Editing a nanobody against a prostaglandin-H2 D-isomerase-like protein

Target, a prostaglandin-H2 D-isomerase-like protein from Colubroidea snakes: MKSLLIALGLALCCLAQVEWEEVTTASDKHLGSWVNVAAACDSPDALEQIRHMSAFVAVLSKPREDVFSILAFVPMPDGCKKVTYQFRKGEDGKYHSHCDDTTVTVESLKALGESIMSIIKYDDFRTAILHSRTVTQDPEIIEKFKEECKRLGYSKDQIVVLNPTVKCQEE

Starting nanobody: QVQLVESGGALVQPGGSLRLSCAASGFTLKSRDNRWYRQAPGKEREWVAGMYAFDGFKSYEDSVKGRFTISRDDARNTVYLQMNSLKPEDTAVYYCNVVNLYQYWGQGTQVTVSS

Structure prediction before any mutation:
């Protein structure tokens, strides 16, 4: 009887710890290279562009305590381009970047194991992005990403698993 | 044929120093994240230090800041961890880790800090 109660307690503990956990700030252990493996988007136009994207590498660094830098290696029709985005901590405690006439905000970061999910707010739409350390697509993590996207209000057809073939990387 | 080989682990007294090396073959380190992890007996493997691909930005876990330094020799394709002011709690197996698209681990090198 006691061992069955312990087993039930362990099972309940495991279930409570199999969900995404909020990351209040990016810590130094999260720095470095990430691969975008899946995304959700509530803009039809942006979603259509995402459907045709392959995975790419983004490198997260912290040049200052209130600044994060993302260097991305983006596949473009005319070749690979290195782009840099800088995010600065605002008075609302969130990181913002200003690109052209668009403000980009990191609404939240969530972690599960070695994977990270980011919620990114643009002026007119919101994306959820699954980040992995490698190009390997873990079906369990992808399913948990889809479940969290559904909880966040994305429909099934608003979620895309990216083509895992990375076309652009540092030499 | 891809390989990471750590070396330099030893038994040292508290306050001593060691330099760990991680030599890579089959790929270059300069285009990838180079990280050190450690695993103490009975504990989870934990991140210690990192050096990142594009600008060599370096970061350290709080308990080793000011004592440990990560560096890389591109000509030798080797990453180092200089460990100063060693404490008994630094006792662990130290692992070299390399990440970009794929993840590679060395077999580890034992560091023991004991009087």
């Amino acid at each position: 009887m006691k061992s069955l109660l312990i087993a039930l307690g362990l099972a309940l503990c495991c279930l409570a710890q199999v969900e995404w956990e909020e990351v209040t700030t990016a810590s130094d252990k999260h720095l470095g290279s990430w691969v975008n493996v899946a995304a959700a988007c509530d803009s039809p136009d942006a979603l259509e562009q995402i459907r045709h994207m392959s995975a790419f590498v983004a490198v997260l660094s912290k040049p200052r305590e209130d600044v994060f830098s993302i260097l991305a290696f983006v596949p473009m029709p005319d070749g690979c381009k290195k782009v840099t985005y800088q995010f600065r901590k605002g008075e609302d405690g969130k990181y913002h970047s200003h690109c052209d006439d668009t403000t980009v905000t990191v609404e939240s970061l969530k972690a599960l194991g070695e994977s990270i999910m980011s919620i990114i707010k643009y002026d007119d739409f919101r994306t959820a992005i699954l980040h992995s350390r490698t190009v390997t697509q873990d079906p369990e993590i992808i399913e948990k990403f889809k479940e969290e996207c559904k909880r966040l209000g994305y429909s099934k057809d608003q979620i895309v698993v990216l083509n895992p073939t990375v076309k652009c990387q540092e030499e | 044929q891809v390989q990471l080989v750590e070396s330099g682990g030893a038994l040292v007294q508290p306050g001593g120093s060691l330099r760990l090396s991680c030599a890579a073959s089959g790929f270059t380190l300069k285009s990838r994240d180079n990280r050190w992890y450690r695993q103490a007996p009975g504990k989870e493997r934990e991140w210690v230090a990192g050096m990142y691909a594009f600008d060599g930005f370096k970061s350290y876990e709080d308990s080793v800041k000011g004592r440990f330094t990560i560096s890389r020799d591109d000509a030798r394709n080797t990453v180092y961890l200089q460990m100063n002011s060693l404490k008994p709690e630094d006792t662990a197996v130290y692992y070299c880790n390399v990440v970009n698209l794929y993840q590679y681990w060395g077999q580890g090198t034992q560091v023991t800090v004991s009087s």

The site spanned the target's helical D28 and K29, a strand surface including S33, V59, S61 and L71, and loops bearing L31, G32, R133 to T136, V166 and Q169 to E171. At the start, the binder's CDR1 hydrogen-bonded to target S33 and E171, CDR2 lay against the largely hydrophobic surface around L31 and V59, and CDR3 met R133 and V135.

All structures and binding outcomes here were predicted from modelled interfaces, and none was measured. Numbering runs sequentially along each chain, without an antibody scheme. Edits always refer to the binder, and each variant was built on and compared with the current lead, initially the starting nanobody.

S31N with L101R was a predicted loss for binding. The variant had no reliable pose, so its contacts could not be read. In the lead, S31 in CDR1 hydrogen-bonded to the backbone of target E171, while L101 in CDR3 made a backbone hydrogen bond with target V135 and rested against V166 and Q169. A charged arginine may have suited those valines poorly, though S31N could also have contributed. The starting design remained the lead.

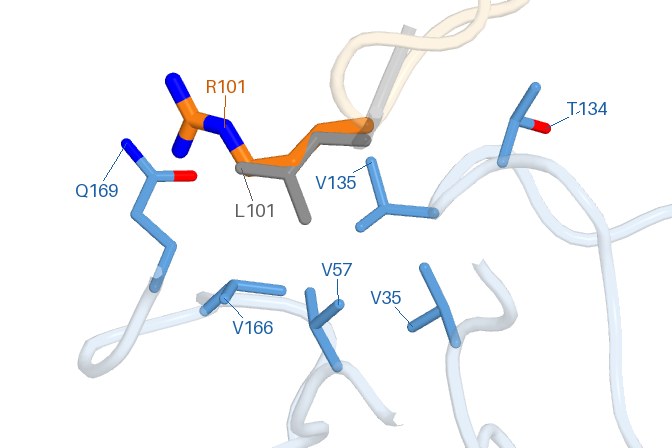
L101R near target V135, V166 and Q169, with the old side chain gray, the new one orange and target residues blue. These views use one predicted model apiece and draw its polar contacts as dashes; only those that persist from model to model count as bonds in the text.

Predicted affinity following A53R and V99L turned out higher. In CDR2, A53 had made no consistent contact, whereas arginine reached target S33 with a hydrogen bond. In CDR3, the longer leucine kept valine's packing against target R133 and extended it to S33. Either added contact could have helped, and both edits were carried forward.

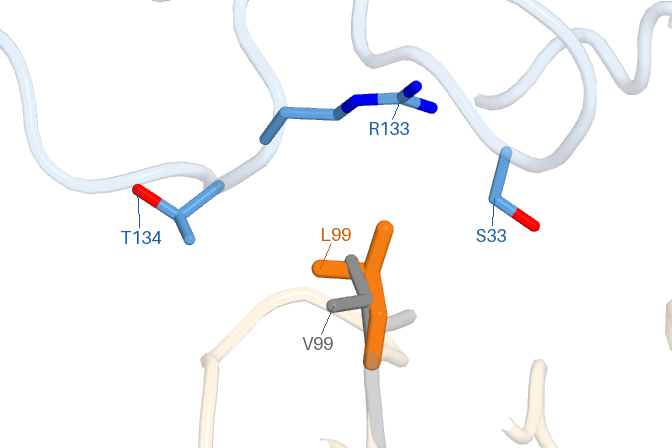
V99L beside target S33, R133 and T134.

With S31I and Q103E in place, the modelled binder plausibly bound about the same. Isoleucine turned a glancing contact with target E171 into packing. In CDR3, Q103 had hydrogen-bonded to target E114, but glutamate only grazed T134, and binder L101 lost touch with target Q169. Gains and losses may have cancelled, and neither edit was kept.

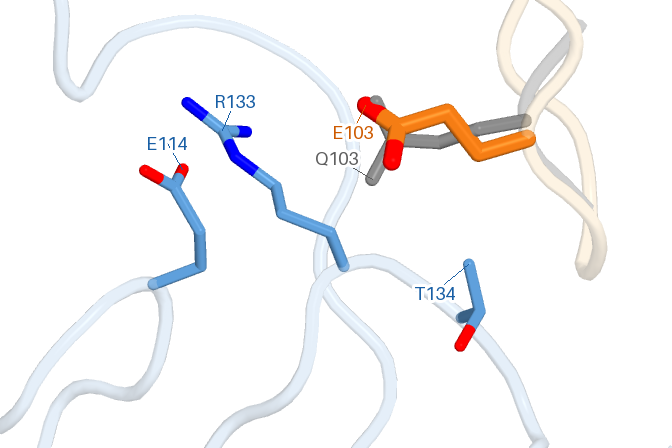
Q103E with target E114, R133 and T134.

The model estimated that D33E, D55Y and Y102F sharply diminished binding. The contacts did little to explain this. Glutamate at CDR1 position 33 kept aspartate's packing on target G32 and S33 and its hydrogen bonds to S33. CDR2 position 55 stayed clear of the target, and phenylalanine at CDR3 position 102 met target V135 as tyrosine had. Only binder F57's contact with target K62 disappeared. The lead was unchanged.

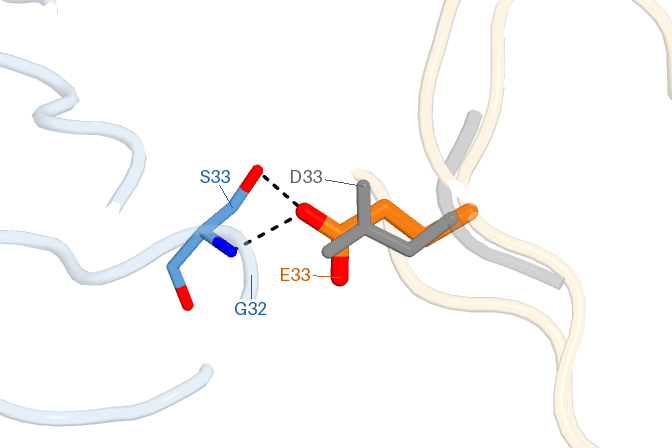
D33E beside target G32 and S33.

With D33S and Y52R, the predicted complex seemed far more loosely bound. No dependable pose emerged. Binder D33 had hydrogen-bonded to both the backbone and side chain of target S33, and Y52 in CDR2 had covered target L31 and G32. Shortening one and putting a charge on the other probably disturbed neighbouring anchors. Both edits were dropped.

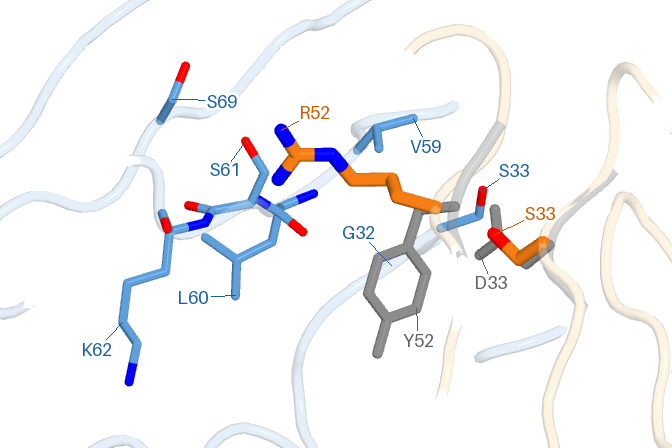
Y52R and D33S laid onto the earlier design's pose, near target G32, S33 and V59 to K62.

L99F with Y102R was a large predicted loss for binding. Phenylalanine added target V35 to leucine's contacts, while arginine left target V135 for T134. Binder R35 gained a hydrogen bond to the backbone of target L31, and Q103 met target R133. However, binder F57 lost target K62, L101 lost its packing on V135, and framework K65 lost its salt bridge to target D28. Such scattered changes suggested that the bulky pair had shifted the whole binder. The lead stood.

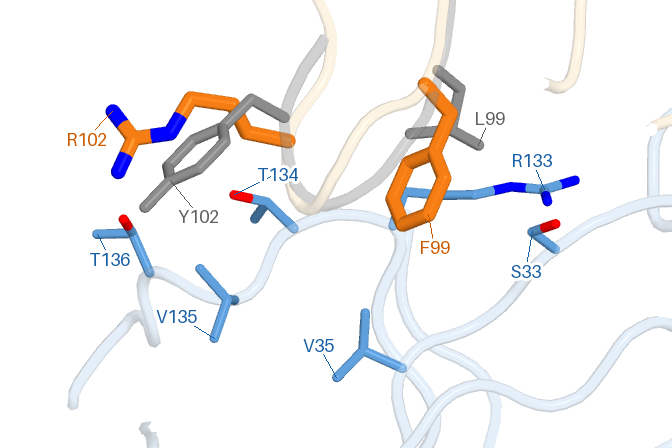
L99F and Y102R among target S33, V35 and R133 to T136.

Computed affinity following F54K, F57M and Y102F turned out lower. In CDR2, F54 had lain against target V59 and E170, but lysine merely brushed E170 and E171, forming no salt bridge. Methionine at 57 kept target L31 and S61 but lost K62, and position 102 still met V135. Reduced hydrophobic packing by CDR2 was a likely cause. None of the edits was retained.

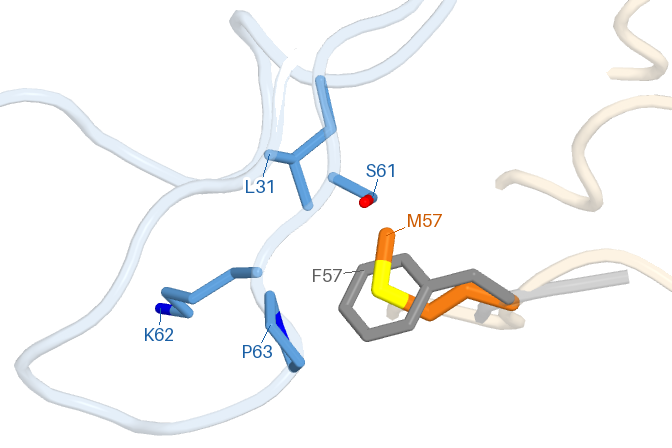
F57M beside target L31, S61, K62 and P63.

Carrying S59L and L101N, the modelled binder plausibly bound much worse. It could not be placed with confidence. The small S59 in CDR2 had sat against target D28, where leucine may have been too bulky. Asparagine put a polar amide where L101 had nestled against target V135 and V166, echoing the earlier arginine. Both edits were discarded.

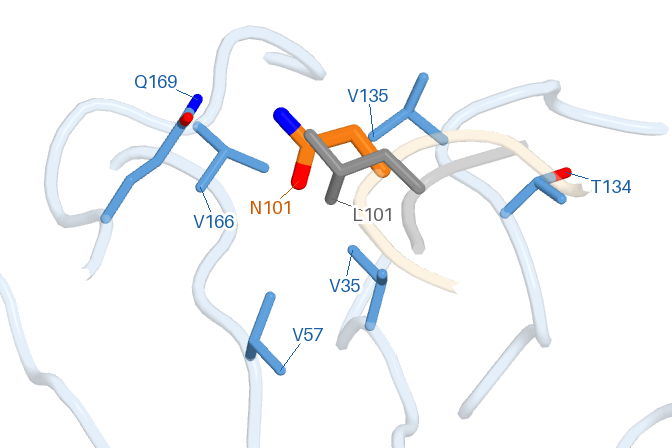
L101N near target V135, V166 and Q169.

R53S, F54W and F57E were estimated to diminish binding greatly. Serine lost R53's hydrogen bond to target S33, and glutamate gave up all of F57's packing on target L31, S61 and K62. Tryptophan kept target V59 but traded E170 for G32 and S61. The binder's K65 salt bridge and L101's packing on target V135 also went. The larger ring apparently could not offset so much lost contact, and the lead stayed.

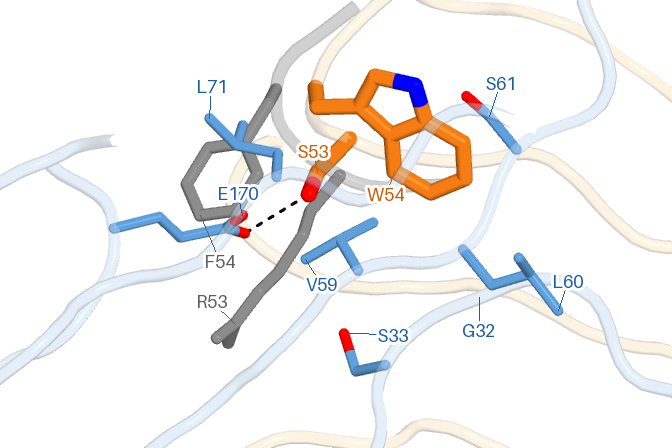
F54W and R53S near target G32, S33, V59, S61 and E170.

With R32K and Q103E, the predicted complex seemed more tightly bound. The contacts offered no clear reason. CDR1 position 32 made no lasting contact as either residue, and E103 again exchanged the hydrogen bond to target E114 for a faint touch on T134. Since Q103E had been neutral alongside S31I, its own share remained uncertain. Both edits entered the lead.

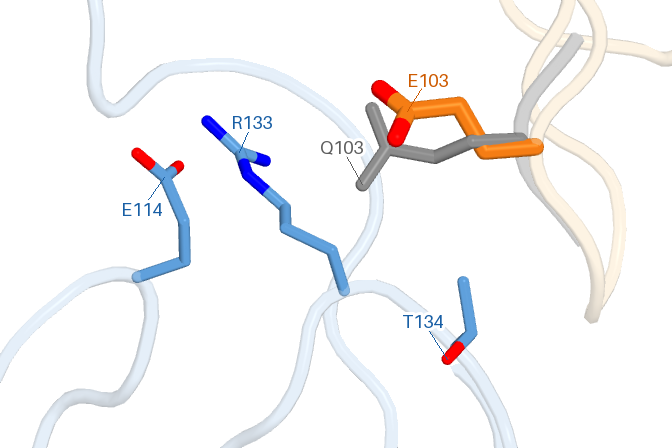
Q103E alongside target E114, R133 and T134.

F57S with Y102V was a predicted loss for binding. Serine no longer reached target L31, S61 or K62, valine left target V135 and only skimmed T134, and binder R53 lost contact with target V59. Removing both rings probably cost packing that the small replacements could not supply. The current lead was kept.

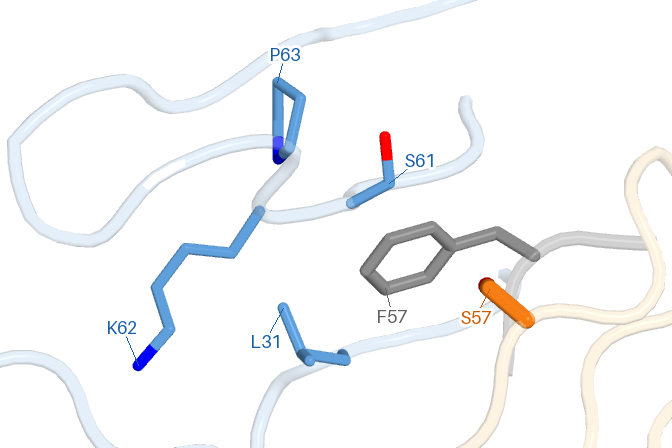
F57S near target L31, S61, K62 and P63.

Predicted affinity following F54Y and L99F turned out much lower. Yet contacts grew: tyrosine added target F73 to V59, L71 and E170, phenylalanine added target S33 and V35 to R133, and binder R53 regained a hydrogen bond to target S33 that had lapsed in the lead. Both variants with L99F had fallen steeply, suggesting crowding there, although a hydroxyl among hydrophobic residues at 54 could also have been costly. Neither edit was kept.

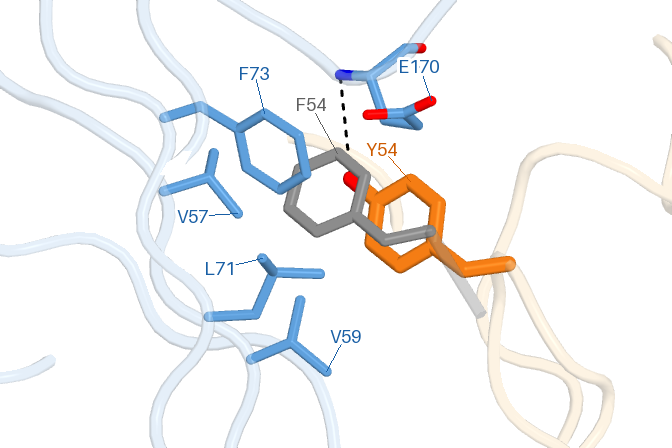
F54Y among target V57, V59, L71, F73 and E170.

With S59T and Y102Q in place, the modelled binder plausibly bound about as well as before. Threonine's extra methyl firmed up serine's light contacts with target D28 and L31. Glutamine replaced tyrosine's packing on target V135 with glancing contacts along T134 to T136, and binder R53 again bonded to target S33. A ring at 102 therefore looked dispensable, at least in this combination. The lead did not change.

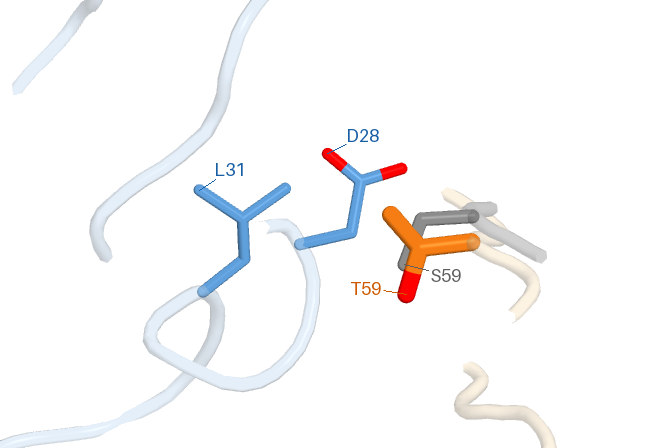
S59T beside target D28 and L31.

The model estimated that R35K, S59T and E103F severely diminished binding. It found no trustworthy pose. R35 in CDR1 had sat close to the like-charged target R133, a repulsion that lysine would not remove, and E103 had scarcely reached target T134. S59T had just been tolerated, so suspicion fell on the other edits without separating them. All were dropped.

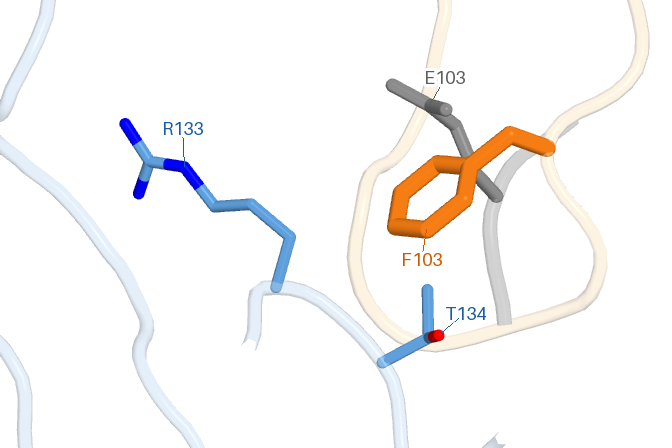
E103F laid onto the earlier design's pose, near target R133 and T134.

With Y52Q, F57V and L101V, the predicted complex seemed more loosely bound. Valine at 101 preserved leucine's backbone hydrogen bond and packing. Glutamine at 52 left target L31, kept G32, met S61 and hydrogen-bonded to the backbone of L60, while valine at 57 fell out of contact. Binder R53 bonded to target S33, but K65 lost its salt bridge to D28. Taking both rings off target L31 seemed the likeliest cost, and the lead was retained.

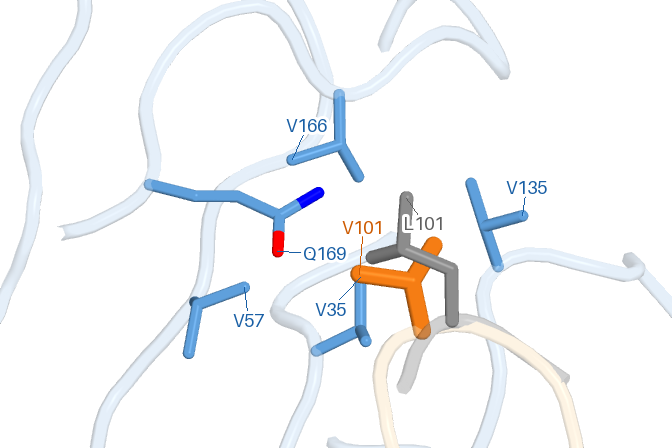
L101V near target V135, V166 and Q169.

F54L, D55G and Y102E together were a predicted gain for binding. Leucine kept phenylalanine's contacts with target V59, L71 and E170 and added F73, perhaps fitting better while staying nonpolar. Glycine at 55, like aspartate, made no regular contact, though it may have relaxed the loop. Glutamate swapped packing on target V135 for a hydrogen bond to T136, and binder R53 recovered its bond to target S33. No edit could be credited alone, and all were carried forward.

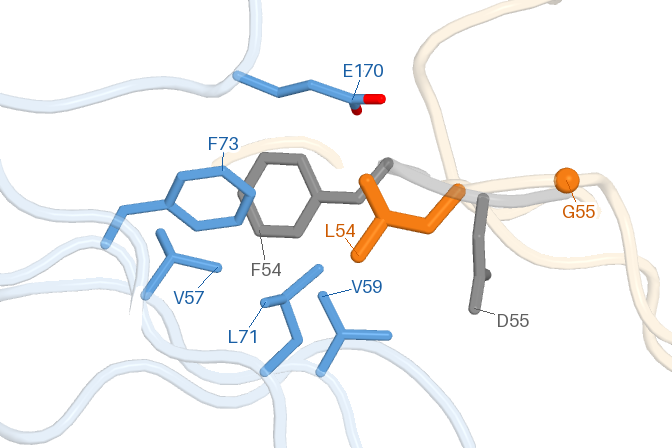
F54L and D55G near target V57, V59, L71, F73 and E170.

This variant was the best overall, with a confidently modelled interface and far better predicted binding than the start. It carried R32K, A53R, F54L, D55G, V99L, Y102E and Q103E.

Final nanobody: QVQLVESGGALVQPGGSLRLSCAASGFTLKSKDNRWYRQAPGKEREWVAGMYRLGGFKSYEDSVKGRFTISRDDARNTVYLQMNSLKPEDTAVYYCNVLNLEEYWGQGTQVTVSS

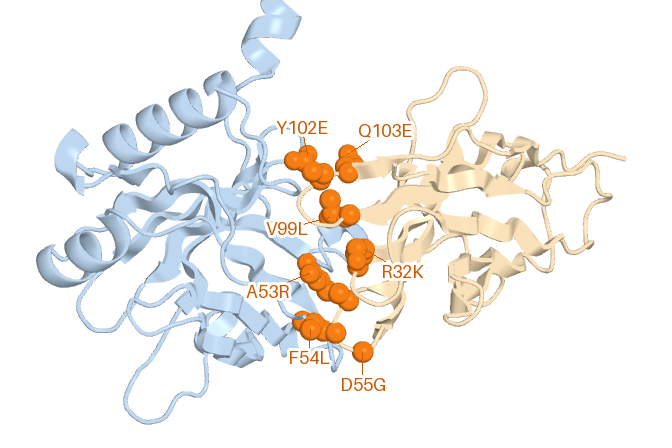
The final complex, with the target pale blue, the binder pale orange and side chains that differ from the start as orange spheres.

Because edits always came in groups, each preference remained an inference. The predictions favored nonpolar packing at the core: binder Y52 and F57 over target L31, leucine at 54 against target V59, L71 and F73, leucine at 99 against target R133, and an aliphatic residue at 101 by target V166, its backbone bonded to V135. Around these they favored specific polar partners: binder D33 and R53 for target S33, E102 for T136 and K65 for D28, with W47 and S31 left against target D28/K29 and E171 respectively.

They disfavored variants that replaced F57 or D33, put arginine or asparagine at 101, phenylalanine at 99, or lysine, tyrosine or tryptophan at 54. For this target, close-fitting side chains were favored over extra bulk, and more contacts alone did not ensure better predicted binding.